Client: The target is the bacterial plasmid maintenance system killer protein: MIRDFADREAERIWSGRKSRKLPPDMQSVALRKLRLLNQARALSDLRIPPGNRLEAPKGDRSGQFSIRINDQWRICFVWTEGGPAHVEIVDYHG

My starting design is a nanobody: QVQLQESGGGLVQAGGSLRLSCTTSGFTISRNILSWFRQAPGEEREFVGEIYNANGKTRYADSVKGRFTISRDNAKNTFYLQMNSLKTEDTAVYYCARLVGGGYMDSEEGYSPWGQGTQVTVSS

Backbone model:
């Protein structure tokens, strides 16, 4: 289960509300991906579907993982024994 | 039974250093986020810093960044808060805690259980 949020907009979407700060066209996909995160029992569960493109980012976010929302947006998190923590929707350009 | 116990507090002059310890039991320390919080009189507990124990990566509140360092000794089930360049505004009861979940990051609601803490008093 999702432990906590590092991002108020991700938390808002998780609670079933719309974000005024994020593009409207990605928010339903973001919620679906957050639900996948919440259900994951192991990090490897997130490799399916393969469109998640589960990654371990380098640099400033090393020690985190991410899954894809679309070409611009990803969900970043830390994987803990209790599940994903510090869940954040992040603007990626790739 | 999960337990975290703080120790190492005391009285120190401004500009001085102090090292706090947090001894843990009842859980596997790897793959947990462990944090230090502090509470000054009349205030809520505030986040000080965290360590993600799987890889040792740390993160700090802006008020202590560059002065405080969290480290670990996994063989002893212990993690530490090294406090340098102490200021009178660092005076507080210091707590260690494990992330269990709930709400927004760095909020005390996401952490339990809470012990009695260890008092740090910085004199001018």
């Amino acid at each position: 289960m999702i432990r906590d949020f590092a991002d108020r907009e991700a938390e808002r979407i998780w609670s079933g509300r719309k974000s005024r700060k994020l593009p409207p066209d990605m928010q339903s996909v973001a919620l679906r991906k957050l639900r996948l995160l919440n259900q994951a029992r192991a990090l490897s569960d997130l490799r399916i579907p393969p469109g998640n493109r589960l990654e371990a980012p380098k640099g400033d976010r090393s020690g985190q993982f991410s899954i894809r929302i679309n070409d611009q947006w990803r969900i970043c998190f830390v994987w803990t024994e209790g599940g994903p923590a510090h869940v954040e929707i992040v603007d990626y350009h790739g | 039974q999960v337990q975290l116990q703080e120790s190492g507090g005391g009285l120190v002059q401004a500009g001085g250093s102090l090292r706090l310890s947090c001894t843990t039991s009842g859980f596997t320390i790897s793959r947990n986020i462990l944090s230090w919080f502090r509470q000054a009189p009349g205030e809520e507990r505030e986040f000080v810093g965290e360590i993600y124990n799987a890889n040792g990566k740390t993160r700090y509140a802006d008020s202590v960044k560059g002065r405080f360092t969290i480290s670990r000794d996994n063989a002893k089930n212990t993690f530490y808060l090294q406090m340098n360049s102490l200021k009178t505004e660092d005076t507080a009861v210091y707590y260690c805690a494990r992330l269990v979940g709930g709400g927004y990051m760095d909020s005390e609601e996401g952490y339990s259980p809470w012990g009695q803490g260890t008092q740090v008093t910085v004199s001018s």

How does it sit on the target?

Consultant: Every structure and binding outcome here is computed, not measured. Numbering runs sequentially along each chain, without an antibody scheme.

In the binder's CDR3 loop, the backbones of Val100 and Gly102 hydrogen-bond to target Arg3, and those of Gly103 and Met105 to target Phe5. Binder Leu99 rests against target Asp4, Tyr104 against target Phe5 through Arg8, and Met105 against target Ala6 and His86.

In CDR1, Arg31 and Asn32 hydrogen-bond to target Glu81, while Ile33 covers target Val78, Thr80 and His86. In CDR2, Glu50 hydrogen-bonds to target His86, and Tyr52 touches target Val78.

Client: Is the variant with Y52W and D106Y predicted to strengthen or weaken binding?

Consultant: It is predicted to strengthen it, and becomes the best design so far. Trp52 gives up tyrosine's hydrogen bond to the target Trp79 backbone, but spreads beyond target Val78 onto Gly63, Gln64 and His86. Tyr106 grazes target Asp4 and His86, where aspartate has no lasting contact. Binder Asn55 gains a hydrogen bond to the target Gly63 backbone, while Tyr104 loses one to target Ala6. Tryptophan's broader ring plausibly helps, though this step cannot separate the two substitutions.

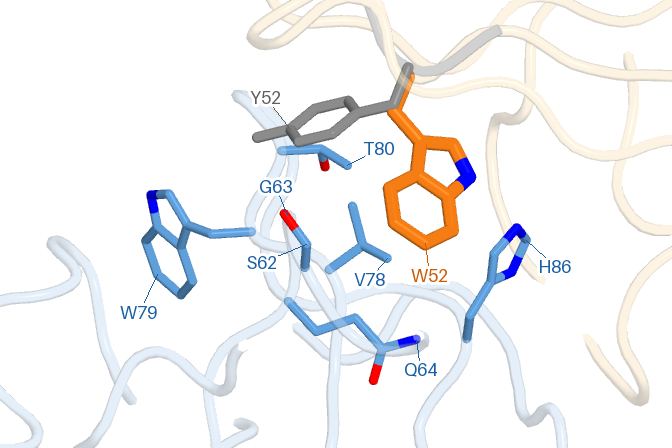
Y52W, with the old side chain gray, the new one orange, and target residues including Gly63, Gln64, Val78 and His86 blue. Dashes in these pictures mark polar contacts in a single prediction; some don't hold up in repeat predictions, and the text doesn't count them.

Client: What is the predicted effect of S107R on complex formation?

Consultant: It is predicted to be strongly disfavoured. Binder Ser107, in CDR3, has no lasting target contact, yet the variant cannot be placed reliably. The contacts don't explain this.

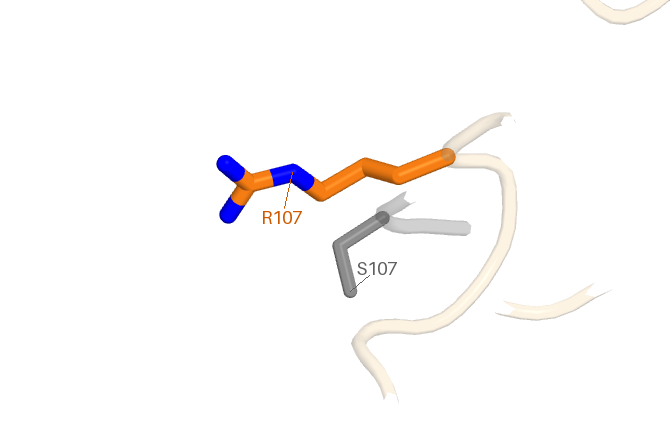
S107R, with no target residue near enough to draw.

Client: Explain what Y104A does to binding.

Consultant: It greatly impairs predicted binding. Tyr104 lies across target Ala6, Asp7 and Arg8, and with alanine no dependable pose emerges. A methyl group probably cannot replace the ring's broad packing surface.

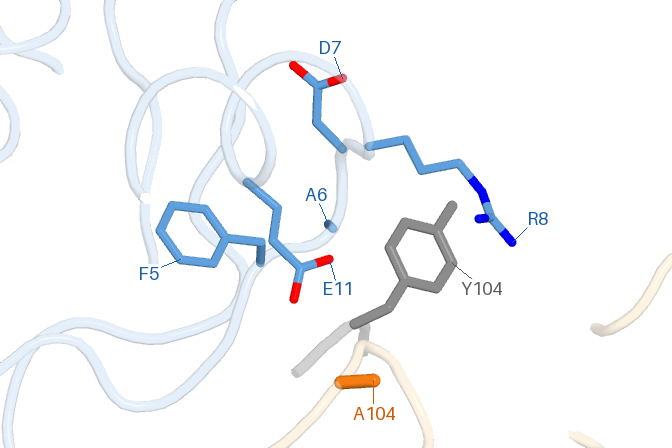
Y104A beside target Phe5, Ala6, Asp7, Arg8 and Glu11.

Client: Should G103A strengthen or weaken binding?

Consultant: It is predicted to weaken it sharply. Gly103 pairs backbone to backbone with target Phe5, and the variant has no convincing placement. Such a close approach may leave no room for a side chain, or may require backbone angles that suit glycine.

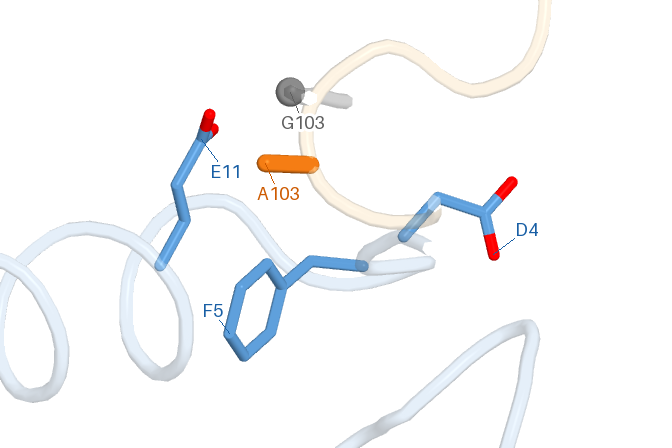
G103A laid onto the earlier pose, near target Asp4, Phe5 and Glu11.

Client: How would G101E with M105F affect complex formation?

Consultant: It is predicted to be heavily disfavoured. Gly101 only brushes target Arg3, whereas Met105 nestles against target Phe5, Ala6 and His86. The variant's position is uncertain. A rigid ring may fit worse than flexible methionine, or glutamate may disturb the glycine-rich loop.

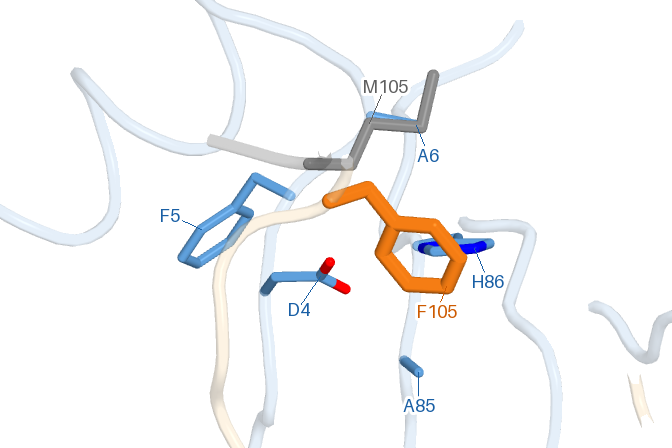
M105F laid onto the earlier pose, near target Phe5, Ala6 and His86.

Client: What do G101D and M105W do to binding?

Consultant: They severely impair modelled binding, again without a trustworthy pose. This pair also puts an acid near target Arg3 and a bulky ring in methionine's place, so either could be responsible.

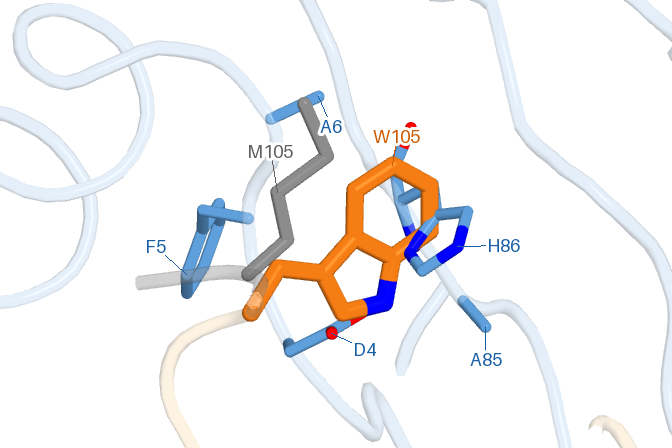
M105W laid onto the earlier pose, near target Phe5, Ala6 and His86.

Client: Does G101Y alone strengthen or weaken binding?

Consultant: Predicted binding is far weaker. The light touch on target Arg3 gives way to an unsettled pose, even with Met105 intact. All three replacements of Gly101 fit the idea that the loop needs glycine's small size or flexibility.

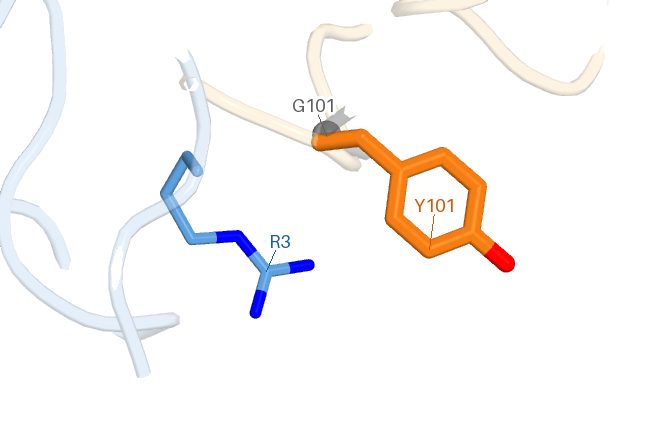
G101Y laid onto the earlier pose, beside target Arg3.

Client: Predict how W52T with Y104S affects complex formation.

Consultant: It is expected to be strongly disfavoured. Neither small polar side chain keeps hold of the patch its aromatic predecessor covers, around target Val78 and target Ala6 through Arg8 respectively. The binder shifts, losing the Asn55 bond to target Gly63 and both backbone bonds to target Phe5. The rings may help keep those bonds aligned.

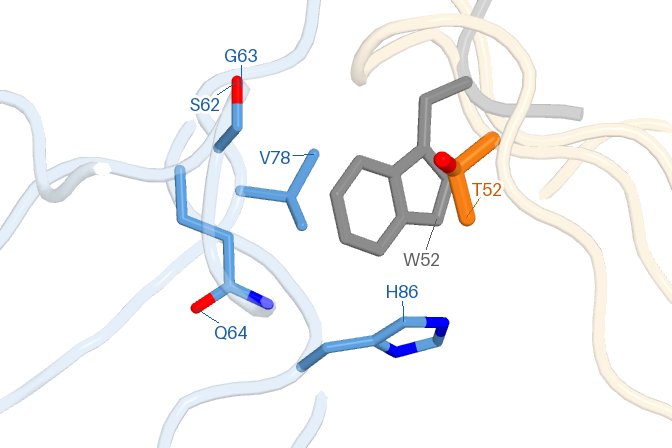
W52T beside target Gly63, Gln64, Val78 and His86.

Client: What does L99W do to binding?

Consultant: It greatly impairs predicted binding. Leu99 sits against target Arg3 and Asp4, and tryptophan yields no reliable arrangement. Its bulk may crowd the neighbouring backbone pairing.

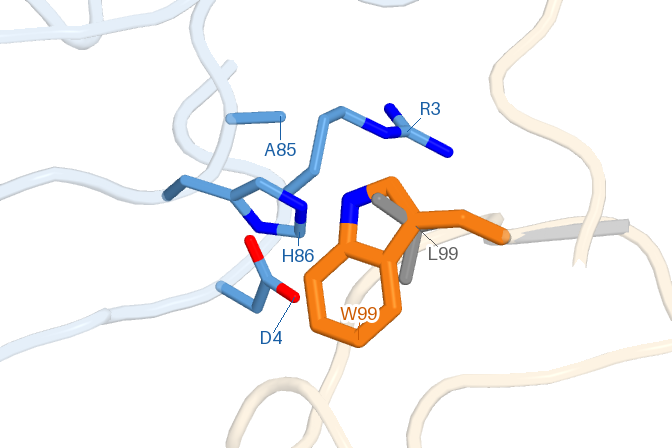
L99W laid onto the earlier pose, near target Arg3, Asp4, Ala85 and His86.

Client: Is R31G expected to strengthen or weaken binding?

Consultant: It is expected to strengthen it, and joins Y52W and D106Y in the best design so far. Gly31 keeps the backbone hydrogen bond to target Glu81 while shedding arginine's packing against it. That side chain seems dispensable, although the contacts don't explain the gain.

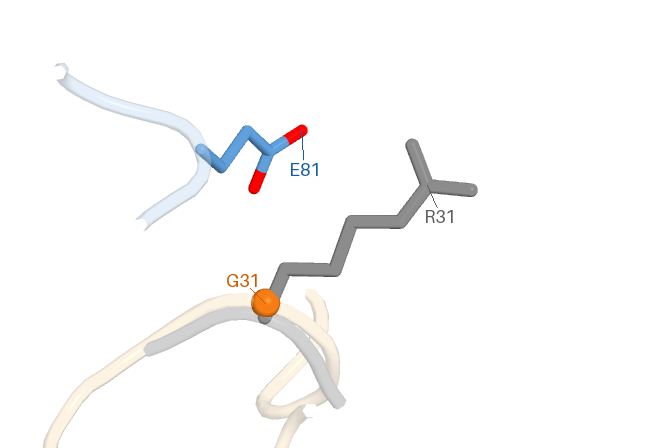
R31G beside target Glu81.

Client: What happens to complex formation with G31S and M105I?

Consultant: It is predicted to stay about the same, so neither is carried forward. Ser31 retains the backbone bond to target Glu81 and adds some packing there. Ile105 reproduces methionine's contacts with target Phe5, Ala6 and His86, suggesting that this site accepts another aliphatic side chain of similar size.

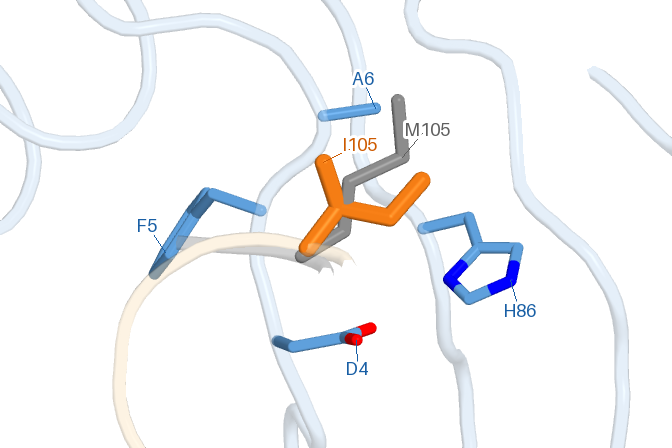
M105I beside target Asp4, Phe5, Ala6 and His86.

Client: Explain what I33L and Y106E do to binding.

Consultant: Together they impair computed binding severely. Leu33 keeps isoleucine's contacts with target Thr80 and His86 but misses Val78. Glu106 loses tyrosine's glancing contacts with target Asp4 and His86. New packing by binder Leu99 on target Arg3, and Tyr104 on target Phe5, does not compensate. Leucine's different branching may fit poorly, or target Asp4 may repel the glutamate.

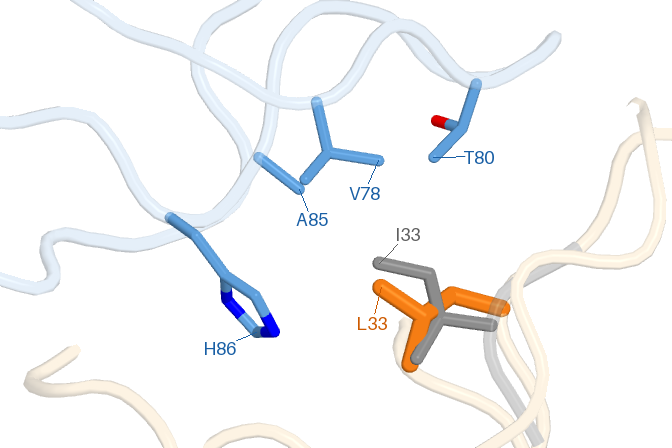
I33L beside target Val78, Thr80, Ala85 and His86.

Client: Would W52H strengthen or weaken binding?

Consultant: It is predicted to weaken it greatly. Trp52 spans target Gly63, Gln64, Val78 and His86, whereas histidine reaches only Val78. The smaller, more polar ring probably covers too little of this patch.

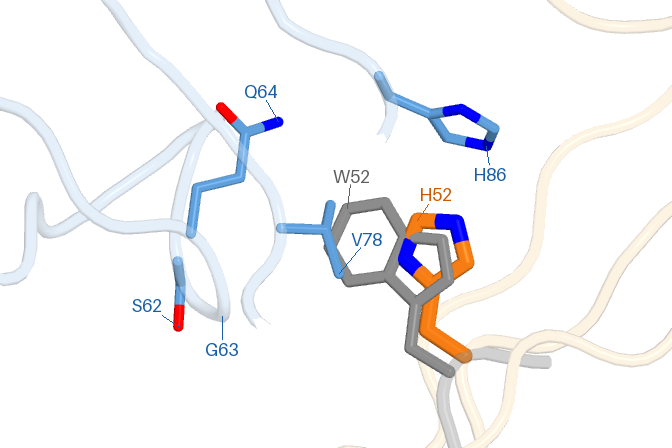
W52H beside target Gly63, Gln64, Val78 and His86.

Client: How does complex formation respond to W52Y with Y104F?

Consultant: It is predicted to be disfavoured, though less severely. Tyr52 keeps target Gly63, Val78 and His86 but loses Gln64. Binder Asn55 loses its bond to target Gly63, and Lys57 its contact with target Ser62. Phe104 preserves tyrosine's packing and adds target Phe5. That points tentatively to position 52, but a cost from Y104F cannot be excluded.

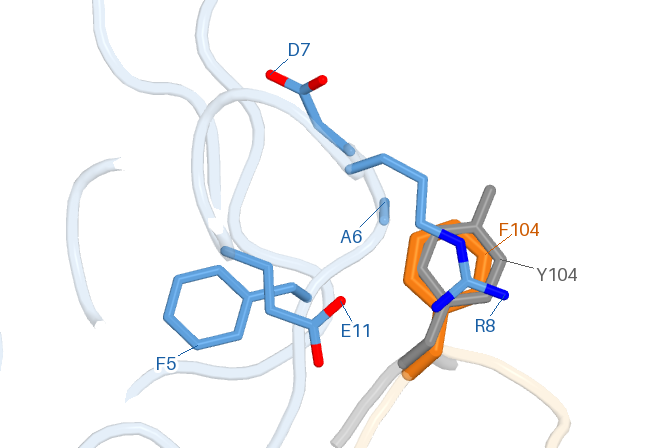
Y104F beside target Phe5, Ala6, Asp7, Arg8 and Glu11.

Client: What does W52R do to binding?

Consultant: It sharply impairs modelled binding. Of tryptophan's contacts, arginine retains only target Val78, and binder Glu50 stops packing against target His86. A long, charged side chain seems a poor substitute for a wide aromatic face.

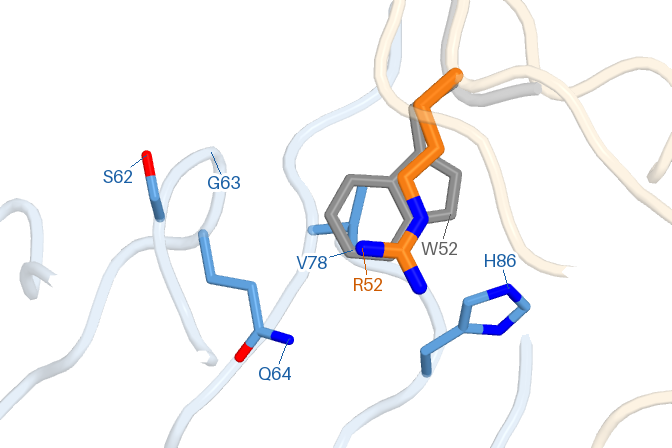
W52R beside target Gly63, Gln64, Val78 and His86.

Client: Do L99P and G102L strengthen or weaken binding?

Consultant: They are predicted to weaken it greatly. Both original residues hydrogen-bond to target Arg3 through their backbones, and Leu99 also touches target Asp4. The variant cannot be positioned with confidence. Proline restricts the backbone and lacks an amide hydrogen, while leucine adds bulk at a close approach, so either might disrupt the pairing.

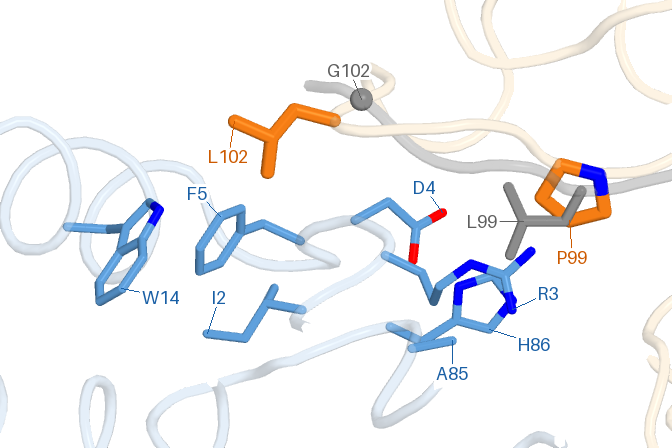
G102L and L99P laid onto the earlier pose, near target residues including Arg3, Asp4 and Phe5.

Client: Predict the effect of N53G with S107R on complex formation.

Consultant: It is predicted to be favoured, making this the best design so far. Neither position has lasting target contact before or after, but the backbone of binder Tyr104 gains a hydrogen bond to target Glu11, in a helix. An indirect adjustment of the loops is plausible. S107R alone fares badly in the earlier design, which lacks both Gly31 and Gly53, so its effect appears to depend on context. Neither substitution can take sole credit.

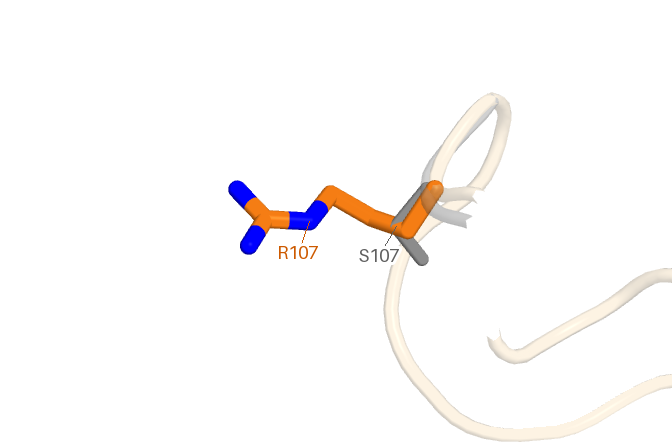
S107R, with no target residue close enough to show.

Client: Which design comes out best overall?

Consultant: The one carrying R31G, Y52W, N53G, D106Y and S107R. Its interface is modelled confidently, and its predicted binding ranks far above the starting design's. Its sequence is: QVQLQESGGGLVQAGGSLRLSCTTSGFTISGNILSWFRQAPGEEREFVGEIWGANGKTRYADSVKGRFTISRDNAKNTFYLQMNSLKTEDTAVYYCARLVGGGYMYREEGYSPWGQGTQVTVSS

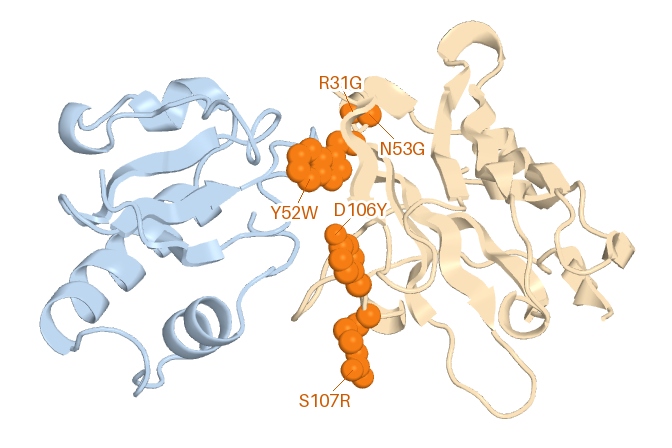
The whole final complex, with the target pale blue, the binder pale orange, and side chains that differ from the start as orange spheres.

Client: So what does this target want from a binder?

Consultant: The predictions favour a CDR3 whose backbone pairs closely with target Arg3 and Phe5, with glycines at binder positions 101 to 103. Around that run, they favour leucine at 99, a medium-sized hydrophobic residue such as methionine or isoleucine at 105, and an aromatic ring at 104, best supported as tyrosine, across target Ala6 through Arg8.

Around target Val78 and His86, they favour tryptophan's broad face at binder position 52, alongside Ile33 and the hydrogen bonds from Glu50 and Asn55. Binder position 31 appears to need only its backbone to hold target Glu81. The binder's Gly53, Tyr106 and Arg107 are supported only in combination with other substitutions.

The predictions argue against adding side chains to the glycine run, putting large rings at 99 or possibly 105, replacing Trp52, removing the ring at 104, and pairing Leu33 with Glu106.